# Side-chain recognition between a nanobody and a HAD family hydrolase

The target is a HAD family hydrolase from Chloroflexota: MNIYFDCDYTLITWDGKLRPKVEDTFRKLKEDGHDIYVWSGVGIRWLEVRRHNLEQYVTDCFHKPLFDYERKMQEFGIDPRPDIIVDDYLEITRFFGGIRITPYVYEKLDDRDMDKVYQFISSVSSNQRPDFTLNS

The starting binder is a nanobody (VHH): EVQLVESGGGLVQPGGSLRLSCAASGFTIIDYIMSWVRQAPGKGLEWVSYITDPDGITNYADSVKGRFTISRDNSKNTLYLQMNSLRAEDTASYYCARHDRFDAGGVVWGQGTLVTVSS

Co-folded model of the target and the binder:
Amino acid sequence: MNIYFDCDYTLITWDGKLRPKVEDTFRKLKEDGHDIYVWSGVGIRWLEVRRHNLEQYVTDCFHKPLFDYERKMQEFGIDPRPDIIVDDYLEITRFFGGIRITPYVYEKLDDRDMDKVYQFISSVSSNQRPDFTLNS
Amino acid sequence: EVQLVESGGGLVQPGGSLRLSCAASGFTIIDYIMSWVRQAPGKGLEWVSYITDPDGITNYADSVKGRFTISRDNSKNTLYLQMNSLRAEDTASYYCARHDRFDAGGVVWGQGTLVTVSS
């Protein structure tokens, strides 16, 4: 699946500290054969991905649509389309399908929401990917 | 103009209580994640609490959990921090902050109010 993660408040705090278990979650999703994308309303966040040593897991970064989603997807050249998104903003998760995660505003080292994200995606992919001959 | 004005700080004895207020203008507080952050003398910023938009879910740092309560009064466009069972380690400047919904770096800060906990 093509899995899109929001950056601000999903992966990082207001001041750029990484949420617990992000790398472990990305690694496991890649091992399961998923592609990982990072998008942000601020812009293309390769600098942030590299700052946290996550670039080996991330297939691409995009500017995130904040409104008029279908037109903005086209305008920003976002391809492939998200299969699941992980975002702290409820509206966009309802539009594309995915997980609304609790905003990670300030560092909290016992936060385990990324483990729950992995469990959900693993559960959904088991039910929604029955044809192994097309997994290339 | 977006403004945040804190008040209610002062000198208090250990075990005492204070209520901090943050009057917001130029925006509606229910539409934003709002937080309290403190800075002890000579130290970095330490978050205290935040309340999410619009659902009002509250979160607390472990150091204040059970002693402090964040709340808002939407009719007064005001954020509060009720601080009970105050300790010397709570001595700090307390700042109200508004977090932009999509740009984490887009924080609007108040000027702060000083809380001193001393016997």
């Amino acid at each position: 699946m093509n899995i899109y993660f929001d950056c601000d408040y999903t992966l990082i705090t207001w001041d750029g500290k990484l949420r617990p278990k992000v790398e472990d979650t990305f690694r496991k999703l890649k091992e399961d054969g998923h592609d990982i994308y990072v998008w942000s309303g601020v812009g293309i966040r390769w600098l942030e991905v590299r700052r946290h040593n996550l670039e080996q897991y991330v297939t691409d970064c995009f500017h995130k649509p904040l409104f008029d989603y279908e037109r903005k997807m086209q305008e920003f050249g976002i391809d492939p389309r998200p299969d699941i998104i992980v975002d702290d903003y409820l509206e966009i998760t309802r539009f594309f399908g995915g997980i609304r995660i609790t905003p990670y505003v300030y560092e909290k080292l016992d936060d385990r929401d990324m483990d729950k994200v992995y469990q959900f995606i693993s559960s959904v992919s088991s039910n929604q990917r029955p044809d192994f001959t097309l997994n290339s | 103009e977006v403004q945040l004005v804190e008040s209610g700080g002062g000198l208090v004895q250990p075990g005492g209580s204070l209520r901090l207020s943050c009057a917001a203008s130029g925006f509606t507080i229910i539409d934003y994640i709002m937080s309290w952050v403190r800075q002890a003398p000579g130290k970095g910023l330490e978050w205290v609490s935040y309340i999410t938009d619009p659902d009002g879910i509250t979160n607390y740092a472990d150091s204040v959990k059970g002693r402090f309560t964040i709340s808002r009064d939407n009719s007064k466009n005001t954020l509060y921090l009720q601080m009970n069972s105050l300790r010397a380690e709570d001595t700090a400047s307390y700042y109200c902050a508004r977090h932009d919904r999509f740009d984490a770096g887009g924080v609007v800060w108040g000027q702060g109010t000083l809380v001193t906990v001393s016997s």

The site consists mostly of loops. Target residues P103 to E107 lie against the binder's framework and CDRs, with target Y106 surrounded by binder S35, V37, W47, Y50 and H99. CDR3 also reaches target D8, Y9, W14, V42, L66, D88 and Y89, while CDR2 meets target R100 on a strand.

Numbering runs sequentially along each chain and follows no antibody scheme. All structures and outcomes here are computed predictions, unverified by measurement. Each mutant is made from and compared with the reference, the best design so far, and its mutations are carried forward only if it improves on that design.

## 1. T58I/H99P

Binder T58, in CDR2, has no lasting contact with the target. H99, in CDR3, rests against target W14, V105 and Y106 and hydrogen-bonds to Y106. After T58I/H99P, the predicted interface is plausibly less stable. No reliable bound arrangement emerges. Proline cannot supply the histidine's hydrogen bond and may distort the loop, though T58I could also contribute.

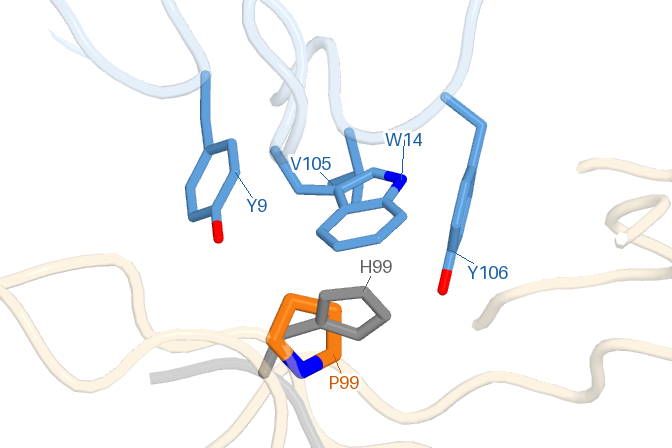
H99P beside target Y9, W14, V105 and Y106, with the old side chain gray, the new one orange and target residues blue. The close-ups each come from a single predicted structure, whose polar contacts are dashed; the text follows the consensus of the predictions, so the two can differ.

## 2. Y50E/F102V

Binder Y50, in CDR2, hydrogen-bonds to the backbone of target P103 and lies against V105 and Y106. F102, in CDR3, contacts target L66 and Y89. It would seem that Y50E/F102V leaves predicted affinity lower. The mutant cannot be placed with confidence. Losing either ring, or putting a charge against a nonpolar surface, could be responsible.

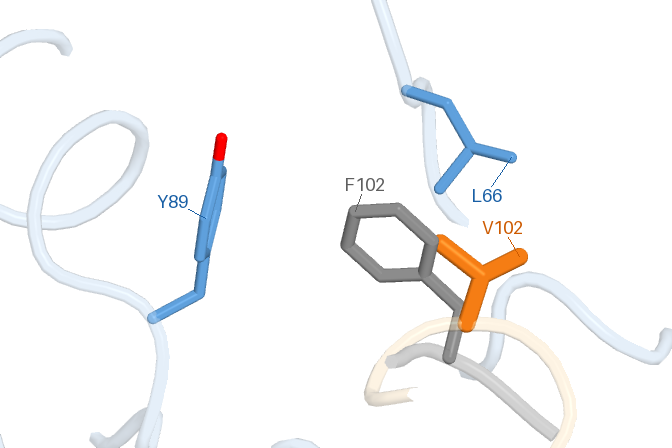
F102V beside target L66 and Y89.

## 3. F102I

Binder F102, whose ring meets target L66 and Y89, now changes alone to isoleucine. The mutation raises predicted affinity, and this mutant becomes the reference. I102 keeps target L66 and exchanges Y89 for G41. A compact, branched hydrophobe probably fits better beside the glycine-bearing loop.

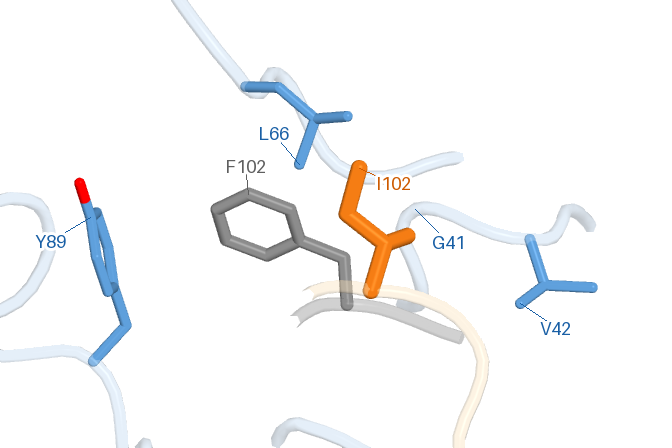
F102I among target G41, V42, L66 and Y89.

## 4. R101Y/D103E

In the reference's CDR3, R101 only grazes target Y9 and Y89, while D103 touches target V42 near the like charge of D8. R101Y/D103E is predicted to underperform the reference by a wide margin. Its bound position is uncertain, so no contacts explain the loss. The tyrosine may crowd the loop, or the longer acid may come closer to target D8.

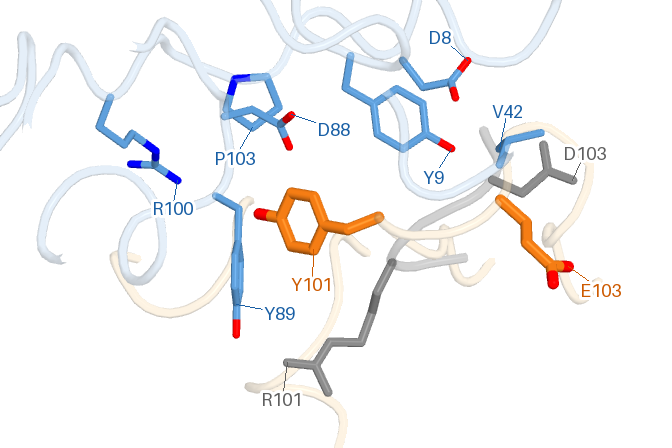
R101Y/D103E with target D8, Y9, V42, D88 and Y89.

## 5. T52S

Binder T52, in CDR2, sits against target P103. After T52S, the modelled interface is plausibly as stable as before, so threonine stays. Serine still contacts target P103, suggesting that the methyl group is dispensable. Elsewhere, binder W47 gains contact with target K108, and binder D103 loses target V42.

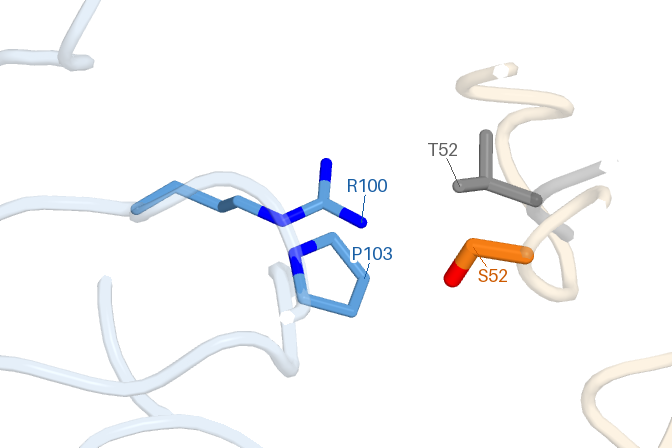
T52S near target R100 and P103.

## 6. I57Y/D100E

Binder I57, in CDR2, has no regular partner, and D100, in CDR3, hydrogen-bonds through its backbone to target Y9. It would seem that I57Y/D100E leaves predicted affinity about where it was, and neither mutation is kept. Y57 reaches target T102 and P103, but binder I33 loses P103, perhaps offsetting the gain. E100 preserves the backbone bond, which needs no particular side chain.

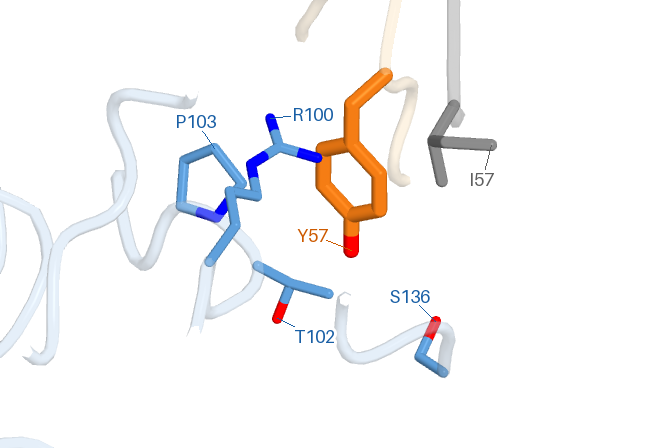
I57Y with target R100, T102, P103 and S136.

## 7. S35A/I57F

Binder S35, in CDR1, touches and hydrogen-bonds to target Y106, while binder I57 still lacks a steady contact. Together, the mutations raise predicted affinity, and both enter the reference.

A35 stays against target Y106 without the hydrogen bond, and F57 covers target T102 and P103. Binder Y50 adds a bond to the backbone of target V105, and binder N59 meets target K108, although binder I33 and D103 lose target P103 and V42, respectively. Better nonpolar packing may explain the gain, but neither mutation can be credited alone.

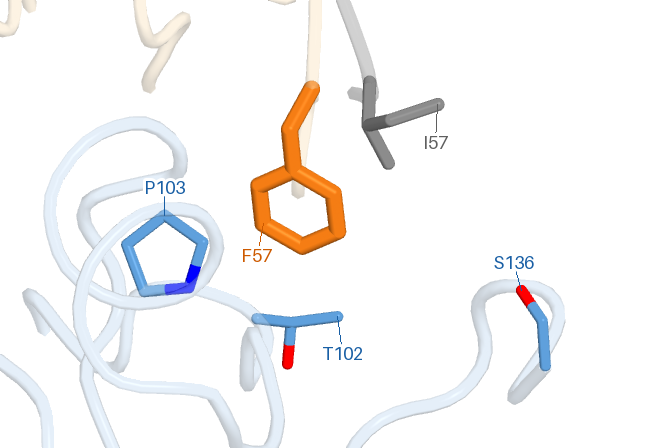
I57F with target T102, P103 and S136.

## 8. H99L

Leucine replaces binder H99, which contacts target W14 and V105 and hydrogen-bonds to Y106. In the prediction, H99L falls far short of the reference. No dependable complex forms. Since this mutation stands alone, it suggests that nonpolar bulk cannot replace histidine's flat, polar ring.

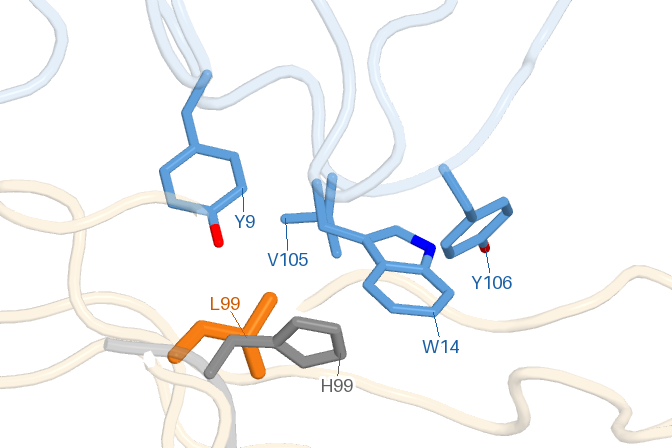
H99L beside target Y9, W14, V105 and Y106.

## 9. F57L/H99Q

Binder F57 lies over target T102 and P103, and binder H99 sits among target W14, V105 and Y106. After F57L/H99Q, the computed interface is plausibly much less stable.

L57 merely brushes target R100. Q99 hydrogen-bonds to target Y9 and Y106 and touches V105, but loses W14. The recently gained contacts of binder Y50 and N59 also disappear. Hydrogen bonding apparently cannot make up for lost ring packing, though the cost may arise at either position.

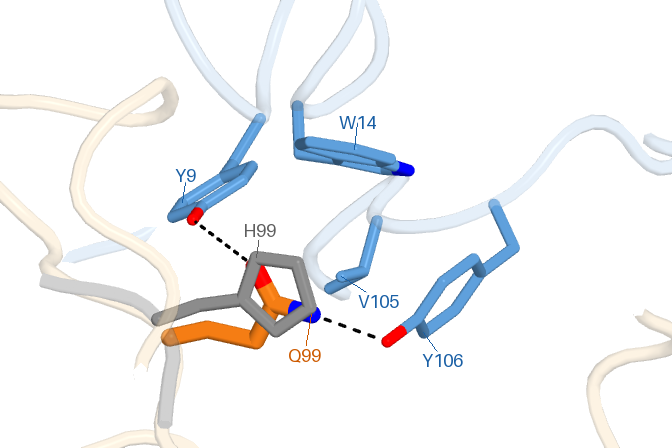
H99Q beside target Y9, W14, V105 and Y106.

## 10. A35V/D55S

Binder A35 touches target Y106, and D55, in CDR2, forms a salt bridge with target R100. It would seem that A35V/D55S leaves expected affinity lower. V35 still meets target Y106, but binder V37 no longer does, and S55 offers target R100 only a neutral hydrogen bond. Crowding around the tyrosine and loss of the charge pair are both plausible causes.

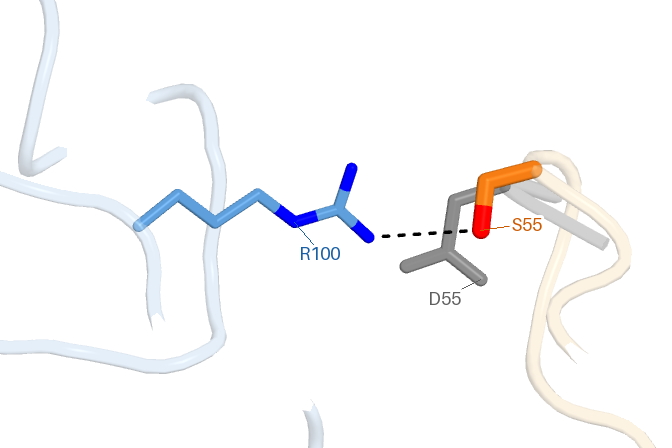
D55S beside target R100.

## 11. P54Y/A104P

Binder P54, in CDR2, makes no persistent contact, whereas A104, in CDR3, nestles against target D8, Y9 and W14. The effect of P54Y/A104P is to lower predicted affinity.

Y54 finds no partner either, and P104 trades target W14 for V42. Binder Y50, F57 and I102 each lose a contact, while binder R101 gains target Y9. Removing one proline and introducing another may reshape both loops.

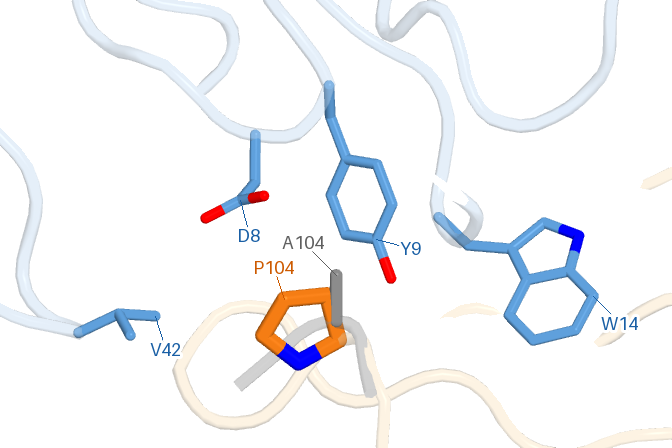
A104P among target D8, Y9, W14 and V42.

## 12. A35G/R101I

Binder A35 contacts target Y106. In this reference, binder R101 forms a salt bridge with target D88, near the like charge of target R100. A35G/R101I is predicted to perform far below the reference.

G35 scarcely reaches target Y106, and I101 only skims target Y9. Binder Y50 also loses its bond to target V105. The penalty may come from a gap beside the tyrosine, the missing salt bridge, or both.

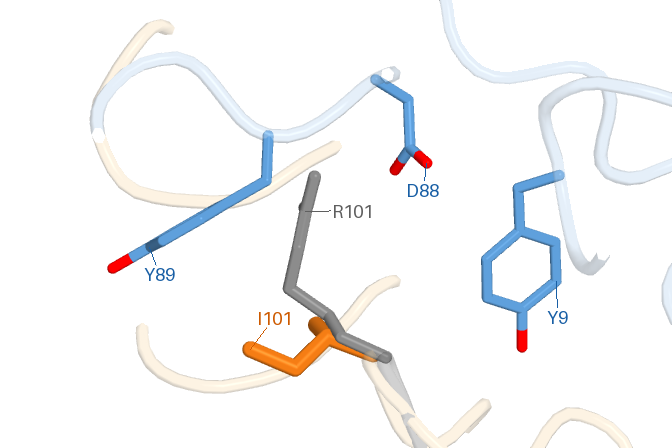
R101I with target Y9, D88 and Y89.

## 13. H99F

Phenylalanine takes the place of binder H99 against target W14, V105 and Y106. After H99F, the predicted interface is plausibly far less stable. The binder has no convincing placement. Aromatic character alone seems insufficient, perhaps because this ring is larger and cannot make histidine's hydrogen bond to target Y106.

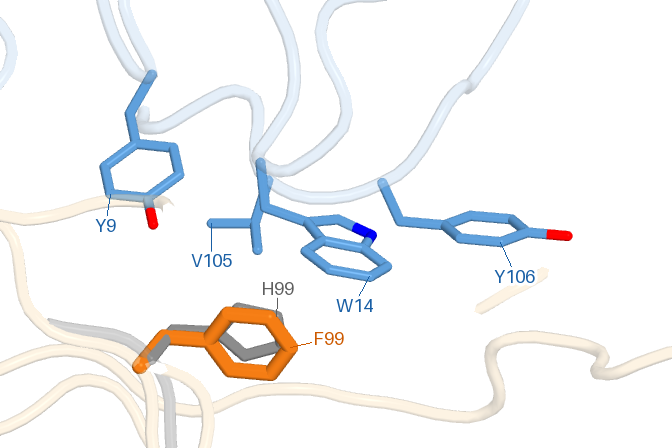
H99F beside target Y9, W14, V105 and Y106.

## 14. Y50L

Binder Y50 hydrogen-bonds to the target backbone at P103 and V105 and leans on V105 and Y106. It would seem that Y50L leaves modelled affinity lower.

L50 retains only the packing against target V105. Binder W47 loses its bond to the backbone of target E107, and binder N59 and I102 lose target K108 and G41, respectively. Tyrosine's ring and hydroxyl probably hold this target loop in register with the binder.

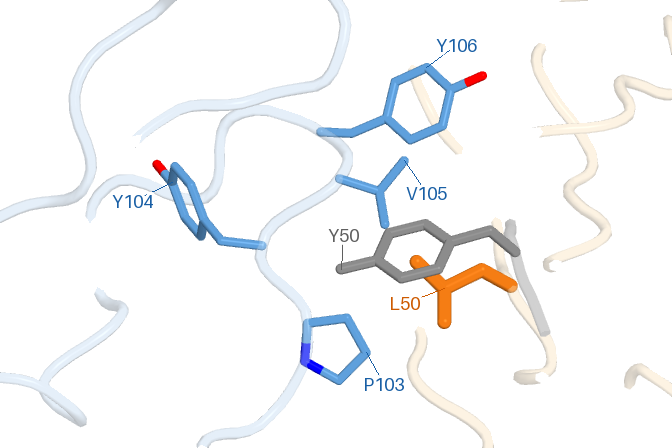
Y50L alongside target P103, Y104, V105 and Y106.

## 15. D55Q/I102T

Binder D55 pairs with target R100, and binder I102 fits against target G41 and L66. These mutations lower predicted affinity sharply.

Q55 hardly touches target R100, which pairs with binder D53 instead, and T102 makes only glancing contact with target V42 and L66. Binder K65 also approaches the like charge of target K108. The substitute salt bridge apparently does not compensate for neutralizing one position and making the other smaller and more polar.

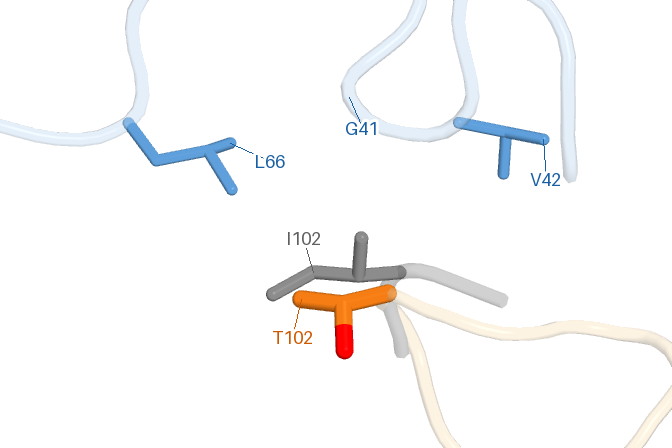
I102T with target G41, V42 and L66.

## 16. T52S/G106D

Binder T52 rests on target P103, and G106, in CDR3, has no consistent contact. T52S/G106D is predicted to outperform the reference, and it takes that place.

S52 only grazes target P103, and D106 gains no steady partner, so the contacts do not explain the improvement. T52S alone is about neutral in mutant 5, which hints at a role for G106D, perhaps through loop shape, but the backgrounds differ.

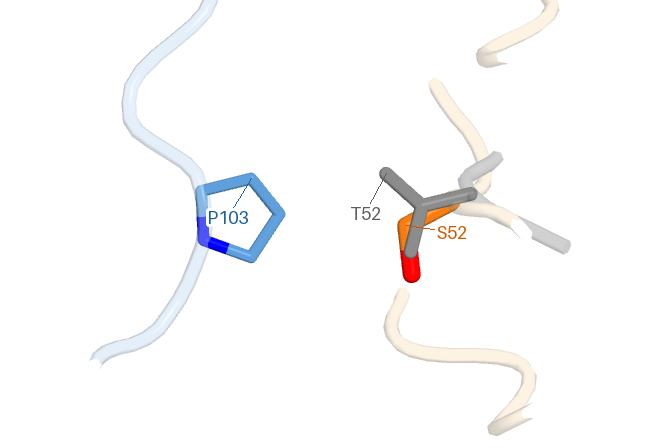
T52S beside target P103.

## 17. F57R/D103N

Binder F57 covers target T102 and P103, and binder D103 again touches target V42. After F57R/D103N, the computed interface is plausibly less stable.

R57 hydrogen-bonds to the target backbone at D88 and I101 but lies against positively charged target R100. N103 barely reaches target V42, and binder N59 loses target K108. Repulsion and reduced packing may outweigh the new bonds.

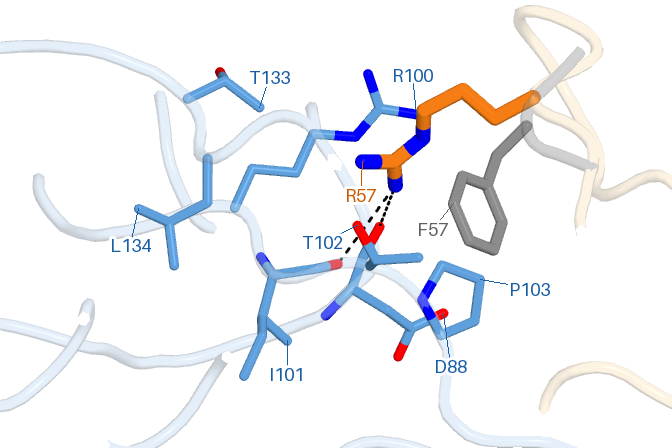
F57R with target D88, R100, I101, T102 and P103.

## The resulting design and what the target favors

The best design is mutant 16, which carries S35A/T52S/I57F/F102I/G106D. It is predicted to be far better than the starting nanobody, and its interface is modelled with confidence.

Its sequence is: EVQLVESGGGLVQPGGSLRLSCAASGFTIIDYIMAWVRQAPGKGLEWVSYISDPDGFTNYADSVKGRFTISRDNSKNTLYLQMNSLRAEDTASYYCARHDRIDAGDVVWGQGTLVTVSS

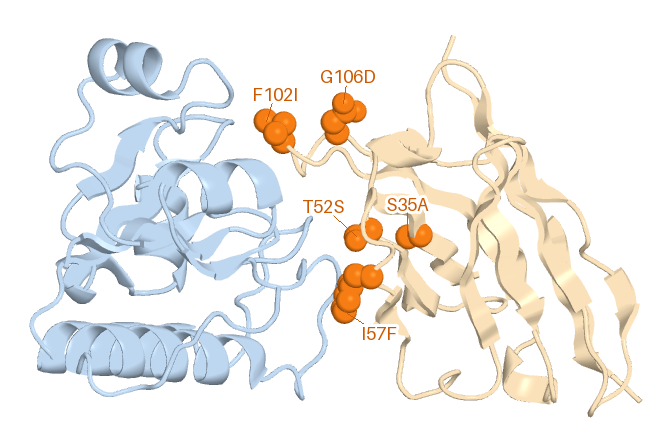
The final complex, with the target pale blue, the binder pale orange and side chains that differ from the start as orange spheres.

The predictions favor a close enclosure of target Y106 by binder A35, V37, W47, Y50 and H99. Single mutations give the clearest evidence: histidine at binder position 99 and tyrosine at 50 each combine ring packing with hydrogen bonding, and isoleucine at 102 suits target G41 and L66.

Paired mutations suggest, less firmly, that the binder needs a small alanine at 35, phenylalanine at 57 over target T102 and P103, and aspartate at 55 facing target R100. They also support keeping binder R101, and binder A104 beside target W14. Binder S52 and D106 are favored together, without a clear structural reason.

The predictions argue against replacing binder H99 or Y50, even with other hydrophobic residues. More tentatively, they discourage new prolines in CDR3, a small polar residue at binder position 102, and either removing the negative charge or adding a positive one beside target R100.